Researcher: The target is the putative N-acetyltransferase YjcF from the Terrabacteria group.

Target sequence: MKVVVAVNKKEIIDNFLVRGKVFVIGQEIDYEIEFDGLDNDCTLFTAYIDEIPVGAARLYKNKVGRVATLVKYRKQGVASELMSFIEEHAKEIGLTELILNAQLYVKDFYEHLGYIPVGDIFQEAEIDHIKMKKEL

Starting nanobody: QVQLVESGGGLVRPGGSLRLSCAASGSDYIFSVMGWYRQAPGKQRELVARINARGRAKYADSVKGRFTISRDNAKNAVYLQMNSLKPEDTAVYYCNAVDSDGGVIEYWGQGTQVTVSS

Structure prediction before any mutation:
Amino acid sequence: MKVVVAVNKKEIIDNFLVRGKVFVIGQEIDYEIEFDGLDNDCTLFTAYIDEIPVGAARLYKNKVGRVATLVKYRKQGVASELMSFIEEHAKEIGLTELILNAQLYVKDFYEHLGYIPVGDIFQEAEIDHIKMKKEL
Amino acid sequence: QVQLVESGGGLVRPGGSLRLSCAASGSDYIFSVMGWYRQAPGKQRELVARINARGRAKYADSVKGRFTISRDNAKNAVYLQMNSLKPEDTAVYYCNAVDSDGGVIEYWGQGTQVTVSS
């Protein structure tokens, strides 16, 4: 498995392909919500298995978001490898903390990676969420 | 912790103008989408306009050419300029903000009344 900072056209397109499949098609998230115009201000991360784009994420300042794994490739450590790579990248650029919002059902995943809850559980759109952080 | 506060509603004659404002507090980051919805008595809440972080806007057909949405990412604010107001624009107007970093998270304001009356 290989994770890269997406810097060339292919890597960026692969990032958007994974997110489009997972969020827009798979979760029926509105295209304009998923692709909000911020990607030019983000660091983008793309994960590959055998040259197939299988995972994506983005980093806006110190906030991790858009973490996606293609359904076929789930439970193979793609999200863990993305998060590990993002954390090492964040350290290299001088960040001391990462934050993210998680749906409550994936809270345990982020806790195993060393993230801790910040504040109370909050509800929006009928799904419970929690803000989490990790000191680097 | 995120709070949206609307202002600028009121009573206006047909053909008049109003400018709605919505400021978000409690977020360190800009939202993916901000927008305005409205609800008249006995009707369902409907989209009026929305705008993404890049400034790309969409409008309900009933308001195109009369309403303009804009946002100020530095202030975490969204605005609705309403011109050529009609009695059918009478409603409570709600600010909406959307974050998509952990699933879709929507935030709603308390609403501001707009009344267009002779």

Modeller: Every structure and binding outcome here is computed rather than measured.

Researcher: Numbering each chain sequentially, do Ser100→Gly and Gly102→Leu in the binder's CDR3 hurt binding?

Modeller: Yes, predicted binding suffers. Ser100's backbone hydrogen-bonds to target Arg66, while Gly102 grazes target Gln103. The variant has no reliable placement, so added flexibility and added bulk are both possible causes. The starting nanobody remains the working design.

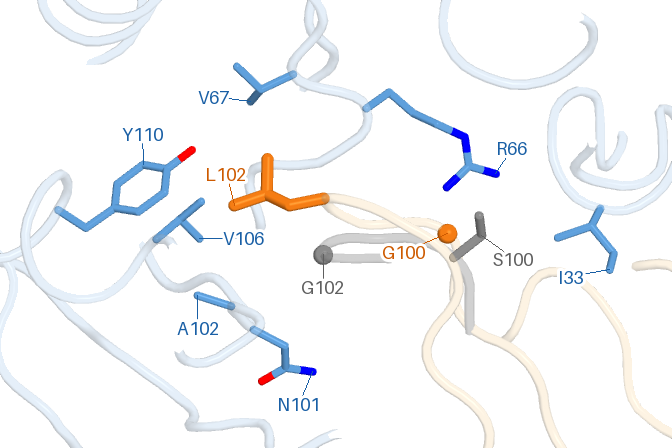
Ser100→Gly and Gly102→Leu near target Arg66, Asn101 and Tyr110, with old side chains gray, new ones orange and target residues blue. Dashes in these pictures mark polar contacts in a single prediction; some don't hold up in repeat predictions, and the text doesn't count them.

Researcher: What's the effect of Val104→Ile in CDR3?

Modeller: Neutral, as predicted. Either side chain rests against target Ile29, so the extra carbon seems to add little. Elsewhere a few contacts lapse, including binder Ser32's hydrogen bond to target Arg66. Valine stays.

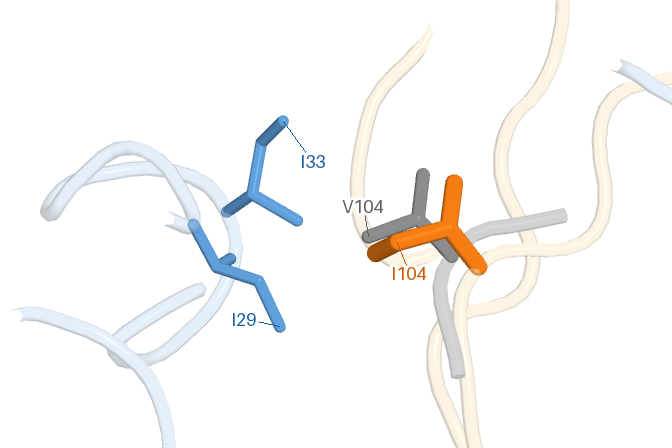
Val104→Ile beside target Ile29 and Ile33.

Researcher: Do Asn52→His and Arg54→Leu in CDR2 improve recognition?

Modeller: No, modelled recognition worsens, and both are dropped. Asn52 lies against target Asp36 and Arg54 against target Gly37. A ring or a branched hydrophobe may fit this loop poorly, but the variant's position is too uncertain to say.

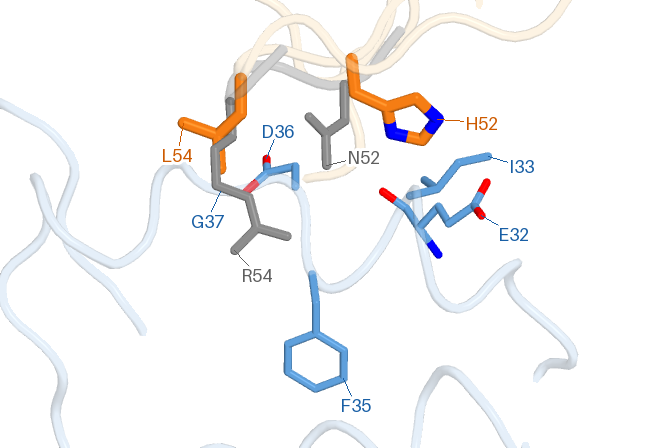
Asn52→His and Arg54→Leu near target Glu32, Asp36 and Gly37.

Researcher: Does Ile105→Lys in CDR3 sacrifice binding strength?

Modeller: Yes, predicted strength falls. Ile105 nestles against target Asn101, Phe122 and His129. No dependable pose emerges with lysine, plausibly because a flexible, charged chain suits this partly aromatic patch poorly. Isoleucine stays.

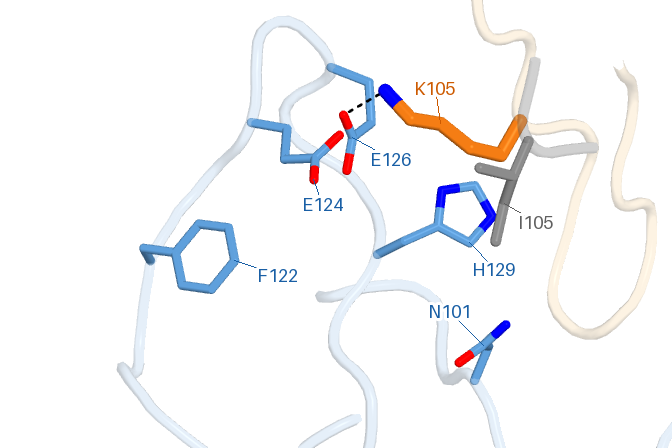
Ile105→Lys among target Asn101, Phe122 and His129.

Researcher: How do Tyr29→Trp in CDR1 and Val104→Glu affect recognition?

Modeller: Predicted recognition suffers badly, so neither is kept. Tyr29 fits against target Tyr60, Lys61, Lys63 and Ile99 and hydrogen-bonds to Asn62. Tryptophan is larger and lacks the hydroxyl, while glutamate would bring charge beside target Ile29. Either could matter, as the new arrangement is unresolved.

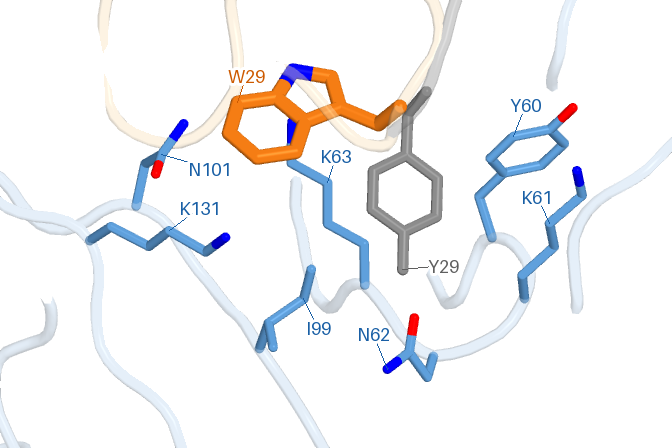
Tyr29→Trp near target Tyr60, Lys61, Asn62, Lys63 and Ile99.

Researcher: Do Arg54→Asn and CDR3's Gly103→Glu hurt binding?

Modeller: Yes, the predicted loss is large, and both are discarded. Arg54 contacts target Gly37, and binder Gly103 only brushes target Gln103. Glutamate might crowd that spot or restrict a bend that glycine allows, though no trustworthy pose shows this.

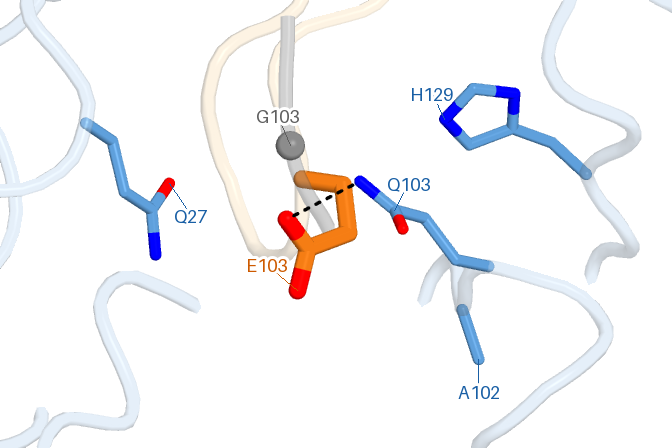
Gly103→Glu near target Gln27, Gln103 and His129.

Researcher: What about Gly103→Glu with Glu106→Leu, also in CDR3?

Modeller: Negative, and strongly so in the prediction. Glu106 hardly reaches target Glu124, and the variant cannot be placed reliably. Sharing Gly103→Glu with the previous trial makes that mutation a suspect, although it is not isolated. Neither carries forward.

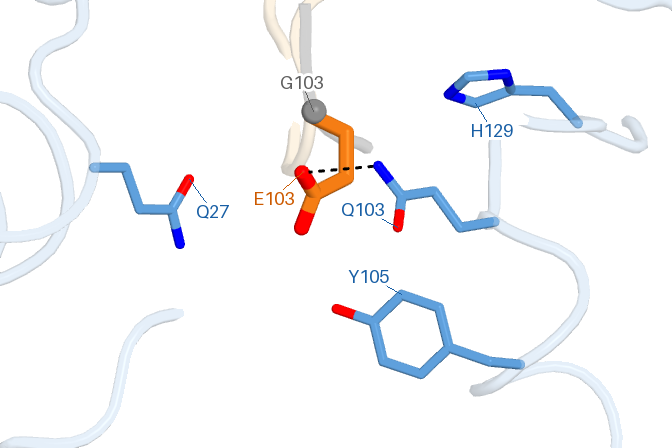
Gly103→Glu near target Gln103, Tyr105 and His129.

Researcher: Do Arg50→Lys in CDR2 and Asp101→Leu in CDR3 improve recognition?

Modeller: No, predicted recognition is far worse. Arg50 forms salt bridges with target Asp30 and Glu32, and Asp101 with target Lys63 and Arg66. Lysine keeps its charge with less reach, but leucine cannot pair with charges at all. The pose is uncertain and the blame undivided, so both originals stay.

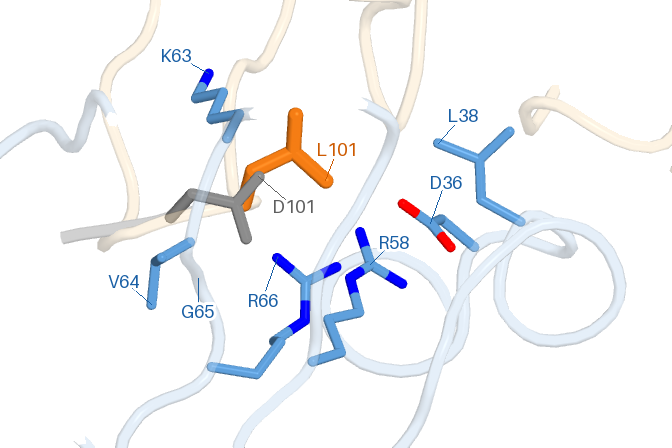
Asp101→Leu, laid onto the earlier design's pose, near target Arg58, Lys63 and Arg66.

Researcher: Do Asn52→His and CDR3's Asp99→Gln sacrifice strength?

Modeller: Yes, expected strength drops sharply, and neither is adopted. Neutral glutamine cannot keep Asp99's salt bridge to target Lys63. Histidine, replacing the residue beside target Asp36, also featured in an earlier loss. Without a credible pose, either could be responsible.

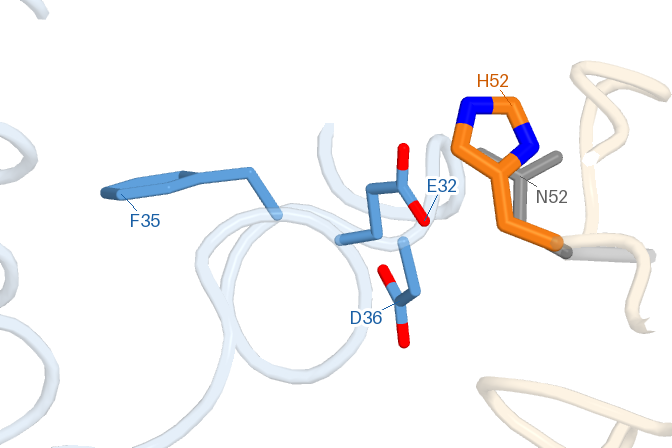
Asn52→His near target Glu32, Phe35 and Asp36.

Researcher: Could you help me understand how Tyr107→Phe in CDR3 affects recognition?

Modeller: Predicted recognition looks essentially the same. Tyrosine skims target Phe122 and Glu124, whereas phenylalanine settles against Phe122. Binder Asp101 also gains a hydrogen bond to target Arg66's backbone. The hydroxyl seems dispensable, but the working design is unchanged.

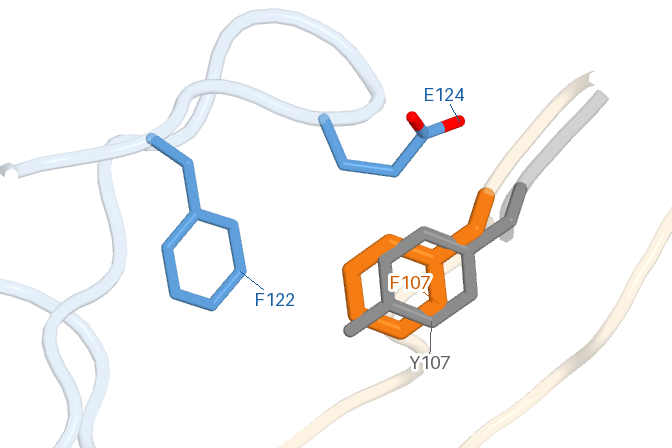
Tyr107→Phe beside target Phe122 and Glu124.

Researcher: Do Arg54→Gly and Gly102→Asn hurt binding?

Modeller: No, they help in the prediction, and both enter the working design. Gly54 trades arginine's contact with target Gly37 for a backbone-to-backbone hydrogen bond with Asp36. Where Gly102 made only glancing contact, Asn102 hydrogen-bonds to target Tyr110 and the backbone of Asn101, and leans on Ala102. Binder Asn52 also gains a bond to target Glu32's backbone.

Glycine's freedom may let CDR2 settle, while a small amide can satisfy polar groups that leucine could not. The credit belongs to the pair.

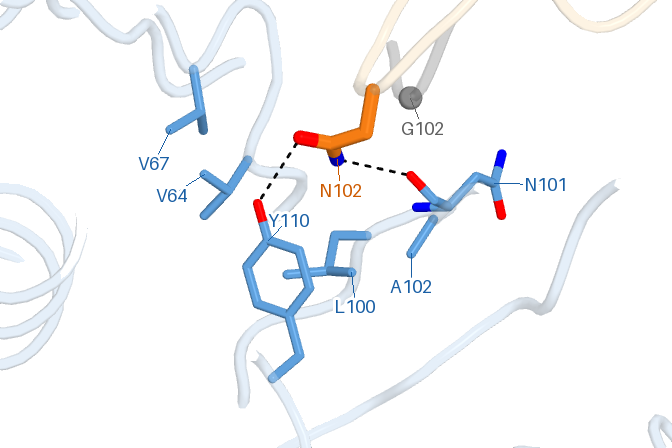
Gly102→Asn near target Val64, Asn101, Ala102 and Tyr110.

Researcher: What's the effect of CDR2's Arg56→Ser together with Val104→Ile?

Modeller: Neutral, by the prediction. Serine nearly loses arginine's contact with target Glu32. Ile104 still meets target Ile29 but lacks valine's backbone hydrogen bond to His129, and binder Tyr29 loses touch with target Tyr60. These contacts appear expendable here, though neither mutation is kept.

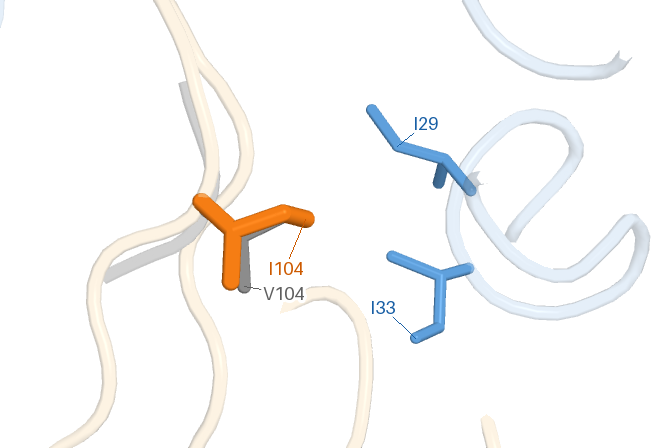
Val104→Ile next to target Ile29 and Ile33.

Researcher: Does Ser100→Ala improve recognition?

Modeller: Yes, predicted recognition improves, and it joins the working design. The backbone hydrogen bond to target Arg66 survives, needing no serine hydroxyl. Binder Asp101 loses some packing with target Lys63 but gains a salt bridge to Arg58, and binder Asn102 bonds to target Val64's backbone. Alanine may help seat its neighbours, holding the loop more firmly than glycine would.

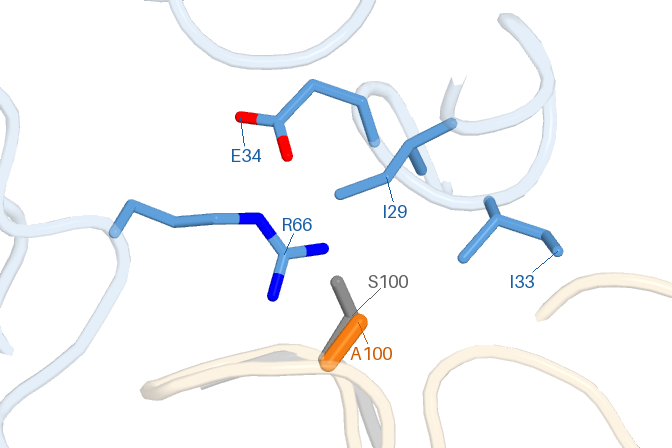
Ser100→Ala near target Ile29, Ile33 and Arg66.

Researcher: Do Ile30→Pro in CDR1 and Tyr107→Phe sacrifice strength?

Modeller: No, predicted strength improves, and both carry forward. Pro30 retains isoleucine's contact with target Leu38 and adds Tyr60, as proline rings often sit well on aromatics. Phe107 rests on target His129, which tyrosine only grazed, and binder Arg56 gains packing with target Glu32. The earlier neutral result for Tyr107→Phe hints at proline, but that was on a different background.

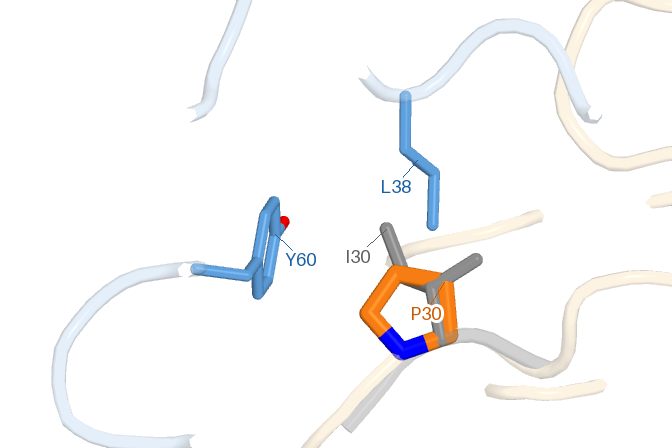
Ile30→Pro against target Leu38 and Tyr60.

Researcher: How does Ile105→Ala affect recognition?

Modeller: Modelled recognition suffers. Isoleucine now spans target Asn101, Ala102 and His129, whereas alanine reaches only His129. Binder Asn102 also loses its contacts with target Val64 and Ala102, and new packing elsewhere does not compensate. Taken with the lysine trial, this suggests a need for nonpolar bulk. Isoleucine stays.

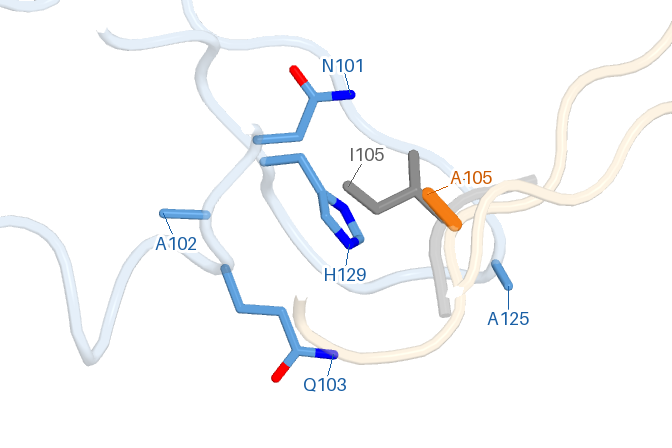
Ile105→Ala near target Asn101, Ala102 and His129.

Researcher: Does Asp101→Ala hurt binding?

Modeller: Yes, predicted binding weakens. Alanine keeps the backbone hydrogen bond with target Arg66 but gives up the salt bridges to Arg58, Lys63 and Arg66 and the contact with Gly65. Binder Asn102 also loses its bonds to the backbone of target Val64 and Asn101. The carboxylate probably anchors the loop in this basic cluster, consistent with the leucine-containing variant's loss. Aspartate stays.

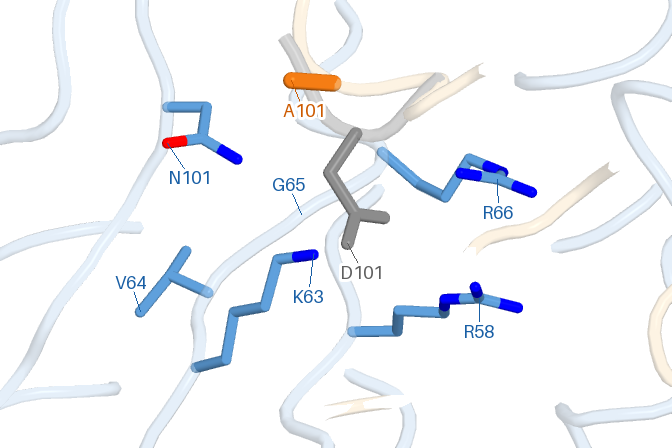
Asp101→Ala among target Arg58, Lys63 and Arg66.

Researcher: What's the effect of Tyr29→Arg with Phe107→Asn?

Modeller: Negative, with a large predicted loss. Arg29 touches target Leu38 and Tyr60 but abandons tyrosine's contacts with Lys61, Asn62, Lys63 and Ile99. Its positive charge lies near target Arg58, Lys63 and Arg66, suggesting repulsion. Asn107 loses target His129 and finds no lasting partner, and binder Asn102 sheds contacts too. A new salt bridge from binder Asp28 to target Lys131 does not rescue the pair, and both are dropped.

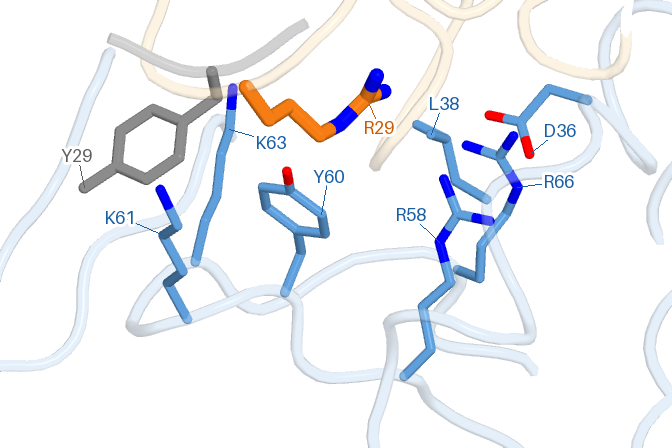
Tyr29→Arg near target Leu38, Arg58, Tyr60, Lys63 and Arg66.

Researcher: Which design comes out best overall?

Modeller: The one carrying Ile30→Pro, Arg54→Gly, Ser100→Ala, Gly102→Asn and Tyr107→Phe. It is predicted to bind far better than the start, with a confidently modelled interface.

Final sequence: QVQLVESGGGLVRPGGSLRLSCAASGSDYPFSVMGWYRQAPGKQRELVARINAGGRAKYADSVKGRFTISRDNAKNAVYLQMNSLKPEDTAVYYCNAVDADNGVIEFWGQGTQVTVSS

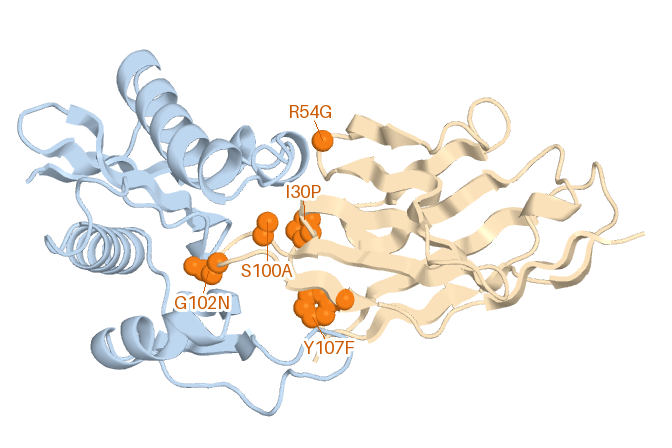
The whole final complex, with the target pale blue, the binder pale orange and side chains that differ from the start as orange spheres.

Researcher: What does this target want from a binder?

Modeller: The predictions favor matching its charged patches. Binder Asp101 meets target Arg58, Lys63 and Arg66, supported by Asp99, while binder Arg50 and Lys58 face the acidic patch around target Glu32. They also favor nonpolar bulk at binder position 105 and a small residue, alanine, at 100.

With less certainty, because the evidence comes from paired mutations, they favor these binder residues: tyrosine at 29 and proline at 30 against target Tyr60, glycine at 54 beside target Asp36, asparagine at 102 for hydrogen bonds, and an aromatic ring at 107. Position 104 accepts valine or isoleucine.

They argue against removing Asp101's charge and against shrinking or charging Ile105. More tentatively, they disfavor positive charge at 29, histidine at 52 and glutamate at 103 or 104.